Biochemist: The target is the cobalamin-binding domain of a bacterial methylmalonyl-CoA mutase: MNEQDILRGLYDETLAGNGPAVLDLTDRGLELGLAPETMLFDALIPALEEVGARFERGDFFVPEMLIAGRAMAGAMEVLRPLLAQTGASSIGTFVMGTVKGDVHDIGKNLVNIMLEGAGFTVIDLGVQVPPERFVEAVREHRPDIVGFSAFLTTTMPMFKANINALVKAGLRDQVIVMVGGAPVTQEYADAVGADGYAADASSAVRRAKELLERRRALVS

The starting minibinder is: MNKEDKKEYEKILEDLENGKGKEEMYQIFREMFGFDLTQERLEEYFKVFMQFANGLYERFGDDEALTKDDLMQFSLDNLAQYHVKVKKLEENQ

Modelled complex:
Amino acid sequence: MNEQDILRGLYDETLAGNGPAVLDLTDRGLELGLAPETMLFDALIPALEEVGARFERGDFFVPEMLIAGRAMAGAMEVLRPLLAQTGASSIGTFVMGTVKGDVHDIGKNLVNIMLEGAGFTVIDLGVQVPPERFVEAVREHRPDIVGFSAFLTTTMPMFKANINALVKAGLRDQVIVMVGGAPVTQEYADAVGADGYAADASSAVRRAKELLERRRALVS
Amino acid sequence: MNKEDKKEYEKILEDLENGKGKEEMYQIFREMFGFDLTQERLEEYFKVFMQFANGLYERFGDDEALTKDDLMQFSLDNLAQYHVKVKKLEENQ
Repeated sequence: MNEQDILRGLYDETLAGNGPAVLDLTDRGLELGLAPETMLFDALIPALEEVGARFERGDFFVPEMLIAGRAMAGAMEVLRPLLAQTGASSIGTFVMGTVKGDVHDIGKNLVNIMLEGAGFTVIDLGVQVPPERFVEAVREHRPDIVGFSAFLTTTMPMFKANINALVKAGLRDQVIVMVGGAPVTQEYADAVGADGYAADASSAVRRAKELLERRRALVS
Repeated sequence: MNKEDKKEYEKILEDLENGKGKEEMYQIFREMFGFDLTQERLEEYFKVFMQFANGLYERFGDDEALTKDDLMQFSLDNLAQYHVKVKKLEENQ
């Protein structure tokens, strides 16, 4: 099995969500001397991009995205330490958390996987995250984007509380704010003063890249 | 799903079909969509939820990369999207 066979296999098996095959091909690629960056950028990321495209076309649904995302996450457990050694650059830093009063994390974790697959460094604060912990994380990590996740209508008001906490700390203008979760709408995101909204993990990646590019263009 | 998750998922749906845990599901719907849901809407959402939960099990129940909790969450996510469509139709009338 040559390097081209491994890259094709990584793409196909990630797209198919075959976690064991993806992990095996990752190990074989490393044994052959394939760079972790090559496997990531030439196979794994393109596979998740196709997953997102299939979802947007209606050919895939959320379960197919999660299966593929988990397959890639398995490979990233092996590749991430190696990528850190090479100083490979990320496209940006994303701090993520589920708001206070909310414990739902399956959708958030899928977004994290897709963001990492797109080249972001993701710092996940977990669930039940109060406003002060978001403020601390933004101050400590100086992320490009902070994301708030809520699954319950009763916890969605925490988006505004979190944004207000960032304003009070003098941090609001230093970070892009994105919101998401199954009950969240564009109208609600606008009302709370978020910079962006995403209905699903595929659109979350696209929107995050778009907002980051716009911000960097304004600063240059 | 593994064998244990499949059995548990099937039991949850069977219990809900027989009315066991139905009020707990209504409370989840109220937390998701608001406490002003009518009884008629709660019953509609329960029916739609069960259709999603059964359909997802039929299509993905044998996929060992997915868990019982995954399929339950997907069912709730699909219901949330259904709710958004209902709200839009009411606004456009």

Structural biologist: Nothing here is measured; the structures and all effects on binding are computed predictions.

Biochemist: What does L56I+A65E+D77P do to the binder?

Structural biologist: It is predicted to diminish binding. Originally, A65 rests against target I67, while L56 grazes target P63 and D77 grazes target F151 and A182. The variant cannot be placed reliably. Proline may disrupt helix 4, but no substitution can be singled out.

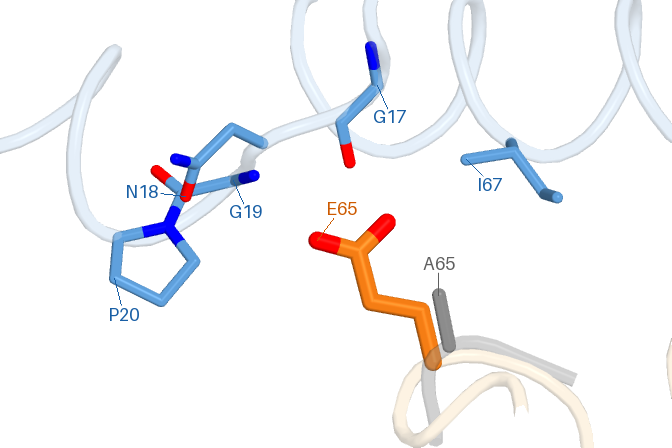
A65E is overlaid on the earlier pose near target P20 and I67, with the old side chain gray, the new orange and target residues blue. Each close-up shows one of several predicted models, with close polar atoms joined by dashes; the text counts only contacts that most of the models share.

Biochemist: And E31T+M32V+Q81W?

Structural biologist: That underperforms in silico. In helix 2, E31 and M32 contact target L152 and F151, respectively, and their backbones hydrogen-bond to target T153; Q81 only brushes target A182. The new contacts are uncertain, though two beta-branched residues might strain that helix.

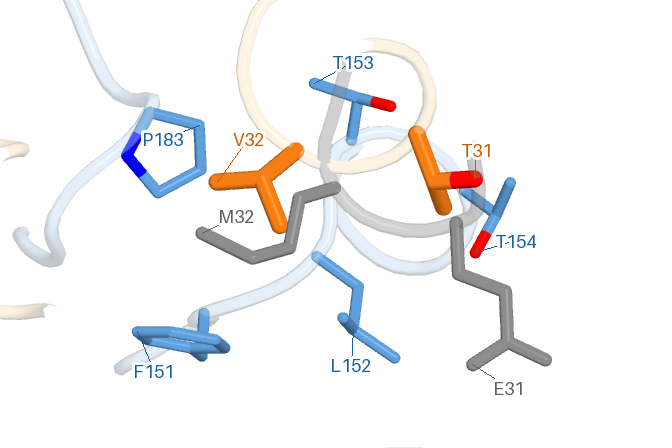
M32V and E31T are shown with target F151, L152, T153 and T154.

Biochemist: How does F60Y+F74I+V84K fare?

Structural biologist: The modelled interaction gets much stronger, and this becomes the parent sequence. In helix 3, Y60 still lies against target P63 and E64 but adds a hydrogen bond to E64. In helix 4, I74 keeps target V62 and P63 while losing target L66. Where V84 had no lasting partner, K84 hydrogen-bonds to the target's Y197 and V184 backbone. The added polar bonds plausibly help, though none is isolated.

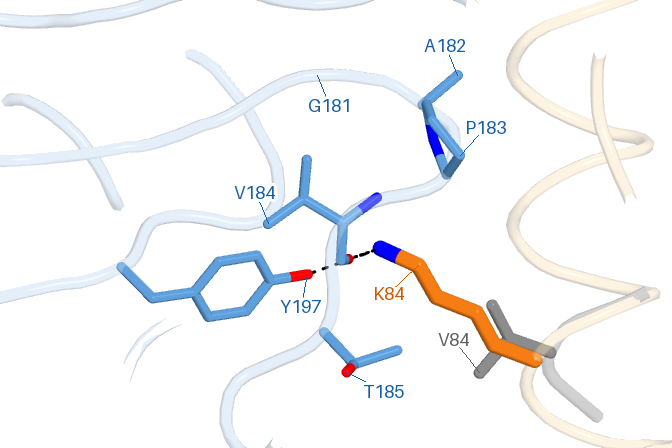
V84K is shown with target A182, V184 and Y197.

Biochemist: What about Y60W+D70W+K84V?

Structural biologist: It is strongly disfavored by the calculation, with no dependable binding geometry. It removes the tyrosine hydroxyl, the lysine amine and the D70 carboxylate that forms a salt bridge with target R70. Any of these losses could matter.

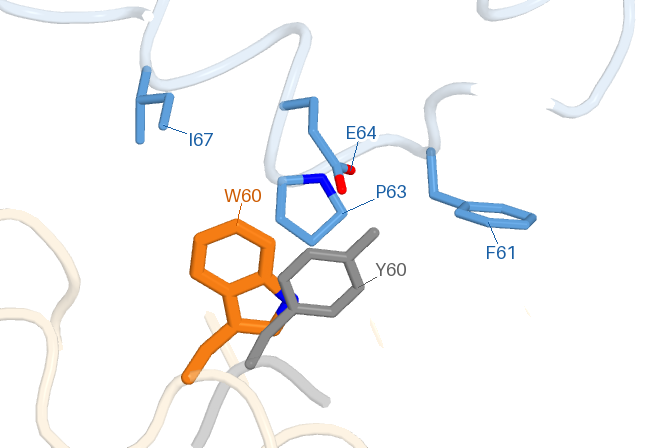
Y60W appears beside target P63 and E64.

Biochemist: And D70W+Q73L?

Structural biologist: This is computed to be highly unfavorable. In the parent sequence, D70 meets target L66 and R70, and Q73 lies against target I106 and F151. Placement is again uncertain. Both designs containing D70W fall sharply, suggesting that a bulky ring poorly replaces the charge, although it never appears alone.

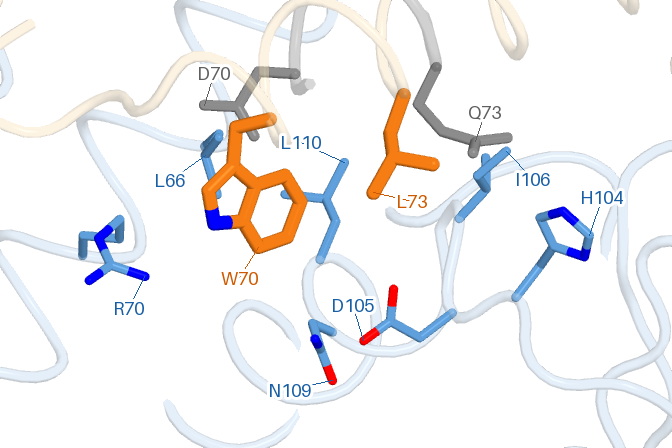
D70W and Q73L are drawn with target L66, R70 and I106.

Biochemist: What happens with R59K?

Structural biologist: Predicted binding is about unchanged, so R59 stays. Arginine contacts target F61 and forms a salt bridge with target E64, whereas lysine only skims both. Those close contacts seem dispensable, at least while the positive charge remains.

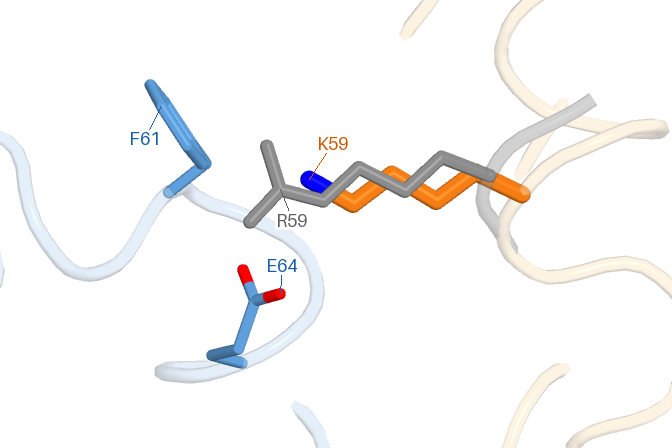
R59K is shown with target F61 and E64.

Biochemist: How about Y60M+D63Y?

Structural biologist: The modelled interaction gets much weaker. M60 still covers target P63 and E64 but loses the hydrogen bond, while Y63 in the loop engages target I67 more fully than aspartate did. Elsewhere, R59 loses target F61, Q73 loses target F151, and K84 loses its bond to the target V184 backbone. The extra loop contact apparently cannot compensate.

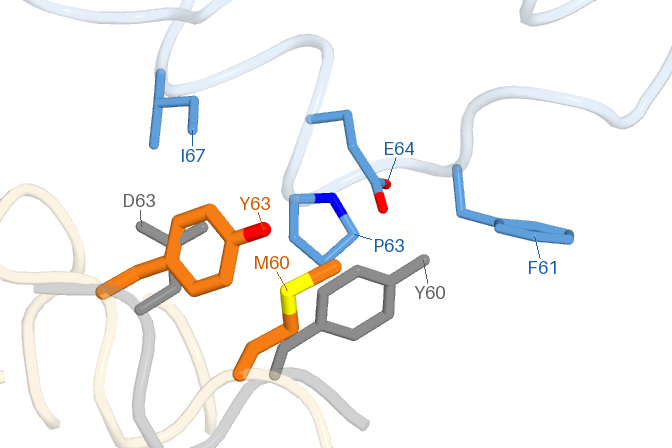
Y60M and D63Y appear with target P63, E64 and I67.

Biochemist: What does I28E+D63N do?

Structural biologist: It is predicted to boost binding and becomes the parent sequence. E28 in helix 2 brushes target H104, where isoleucine had no consistent contact, and N63 grazes target I67 as aspartate did. These faint contacts do not explain the gain.

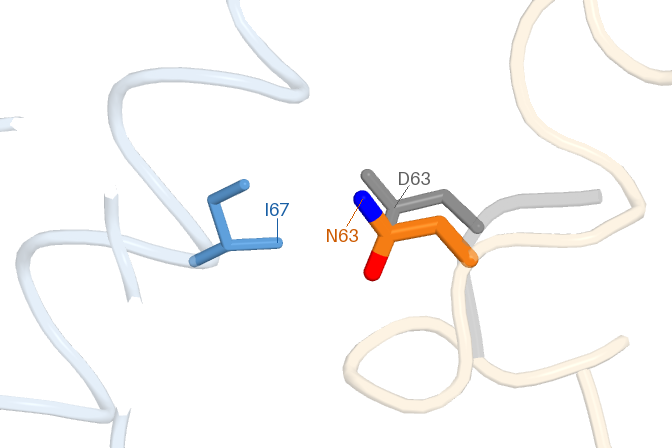
D63N is shown beside target I67.

Biochemist: And M32V+I74Y?

Structural biologist: This design is disfavored by the calculation. V32 retains the contact with target F151 and the backbone bond to target T153, and Y74 still meets target V62 and P63. Binder L66 gains target P63, while A80 loses target A182. Perhaps the larger tyrosine nudges helix 4, but valine could also contribute.

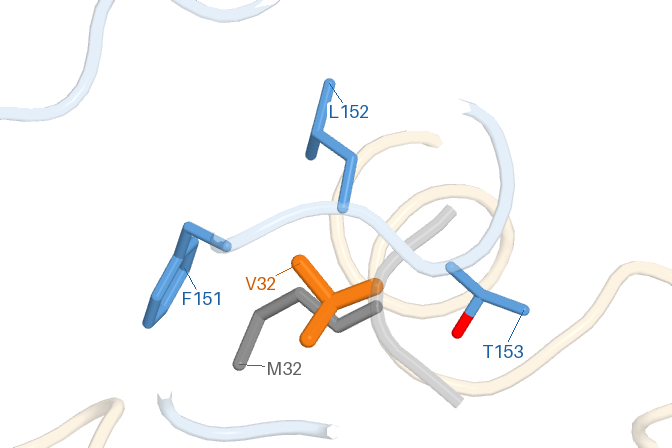
M32V is drawn with target F151, L152 and T153.

Biochemist: What about Q73F?

Structural biologist: It outperforms the parent sequence in silico and is carried forward. Phenylalanine keeps glutamine's contacts with target I106 and F151 and adds target G107. This substitution stands alone, so it earns the credit. A flat, nonpolar ring probably suits the two hydrophobic side chains and the space left by glycine.

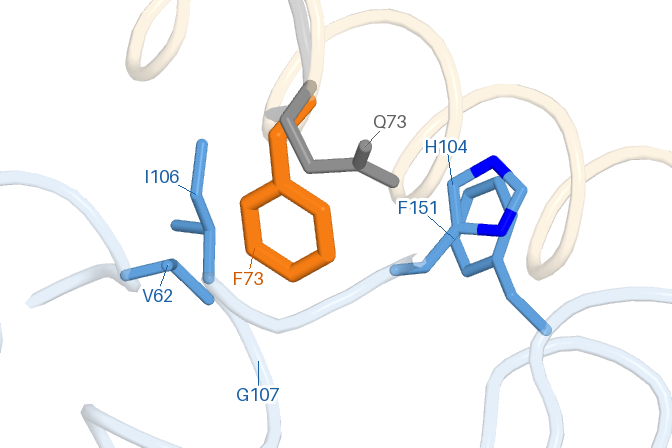
Q73F appears with target I106, G107 and F151.

Biochemist: How does N63E+A65G fare?

Structural biologist: It is computed to be roughly neutral and is not kept. N63 now rests against target I67, and glutamate does likewise. G65 gives up alanine's contact with target I67 but preserves the backbone hydrogen bond to target R70, which needs no side chain.

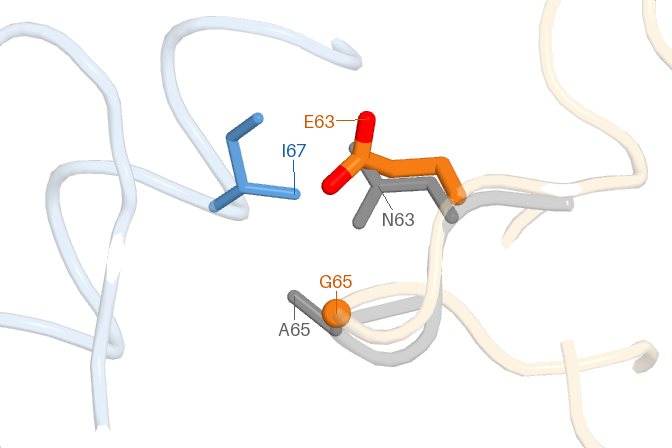
A65G and N63E are shown with target I67.

Biochemist: And L66M+D70S+Q81V?

Structural biologist: The modelled interaction gets weaker. Binder M66 keeps target I67 but trades target L66 for target P63. S70 loses the salt bridge to target R70 and only brushes target L66 and I106, while position 81 stays unengaged. Y60 gains target I67, and I74 loses target V62. The missing charge pair is one plausible cause.

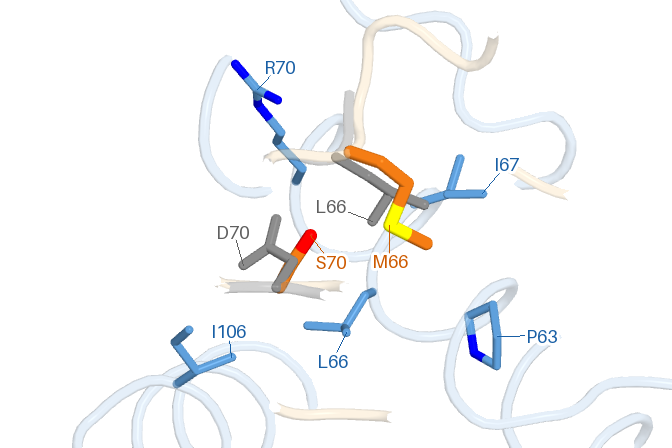
L66M and D70S are drawn with target P63, L66, I67 and R70.

Biochemist: What happens with M32E+D77L+K84I?

Structural biologist: It is predicted to diminish binding greatly, and the binder shifts. E32 leaves target F151 and T153 for target H104, close to the like charge of target D105. E31 loses its backbone bond to target T153, and binder F35 loses target T154. L77 settles against target V62 and I106, where aspartate made only glancing contacts. I84 meets target F151 and A182 but lacks lysine's hydrogen bonds to target A182, V184 and Y197. The new hydrophobic contacts seem a poor exchange.

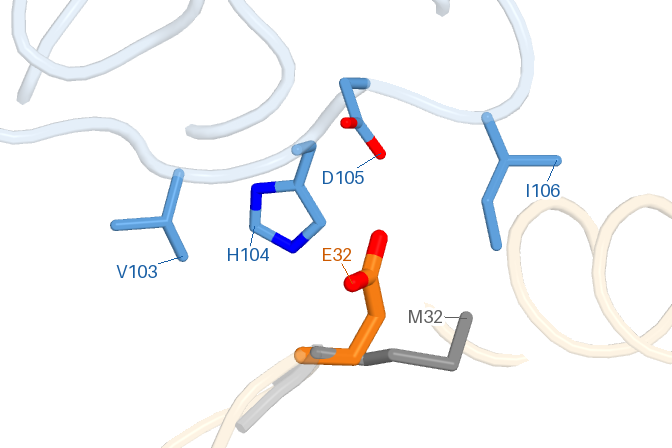
M32E is shown near target H104 and D105, with the old binder overlaid on the new pose.

Biochemist: How about F73L+Q81I?

Structural biologist: It is computed to be unfavorable. Leucine keeps target I106 but loses target G107 and F151, and position 81 still has no steady partner. Contacts also rearrange elsewhere: R59 gains target F61, for example, while E31 loses its bond to target T153 and F35 loses target T154. Leucine probably covers too little of the ring's site.

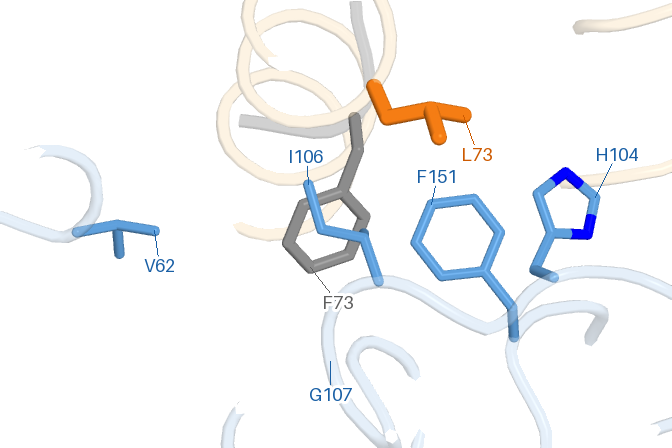
F73L appears with target I106, G107 and F151.

Biochemist: What does L56H+L66G do?

Structural biologist: It underperforms in silico by a wide margin. H56 loses leucine's light touch on target P63. Binder L66 had nestled against target L66 and I67, whereas glycine only grazes I67, and neighboring A65 loses its backbone bond to target R70. Glycine may both remove hydrophobic contact and loosen the loop, though histidine could share the blame.

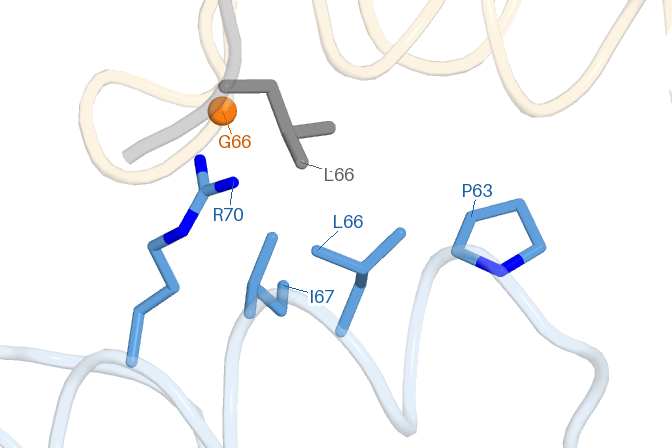
Binder L66G is shown with target L66, I67 and R70.

Biochemist: And F73L+A80M?

Structural biologist: The calculation disfavors it. M80 keeps alanine's contact with target A182 and adds target P183, but L73 again loses target G107 and F151. That repetition supports a preference for the ring.

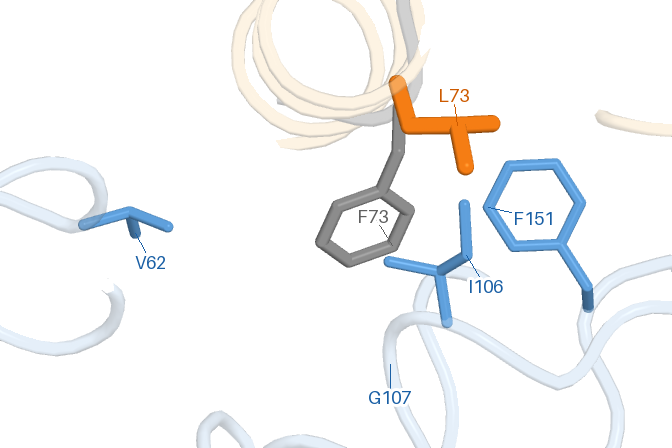
F73L is drawn with target V62, I106, G107 and F151.

Biochemist: Which design comes out best overall?

Structural biologist: The one carrying I28E+F60Y+D63N+Q73F+F74I+V84K, whose modelled interaction is much stronger than the starting design's, with a confidently predicted interface: MNKEDKKEYEKILEDLENGKGKEEMYQEFREMFGFDLTQERLEEYFKVFMQFANGLYERYGDNEALTKDDLMFISLDNLAQYHKKVKKLEENQ

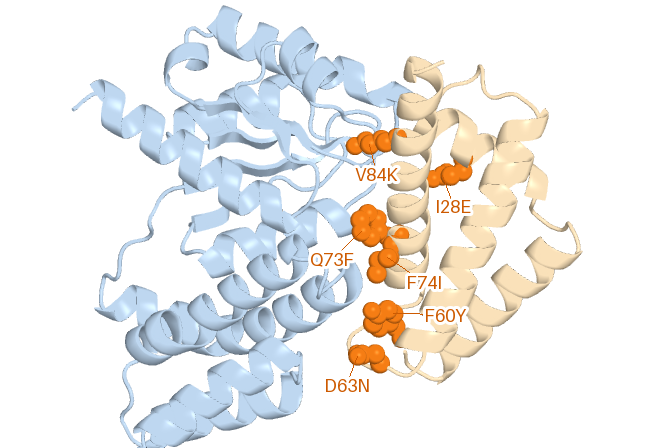
The whole final complex shows the target in pale blue and the binder in pale orange, with side chains that differ from the start as orange spheres.

Biochemist: So what does this target want from a binder?

Structural biologist: The predictions favor a hydrophobic center with polar anchors around it. The clearest preference is an aromatic ring at binder position 73, against target I106, G107 and F151. Binder L66 and I74 supply aliphatic cover for target V62, P63, L66 and I67, while M32 and L76 meet target F151 and the small A80 meets target A182.

The apparent anchors, inferred from combined substitutions, are the Y60 hydroxyl for target E64, the D70 carboxylate for target R70, and the K84 amine for target Y197 and the nearby backbone. The backbones of binder E31 and M32 also hold target T153.

Binder positions 59, 63 and 65 tolerate some change. The predictions argue against designs that strip the polar anchors, shrink F73, put glycine at 66 or proline in helix 4, or bring an acidic residue at 32 near target D105.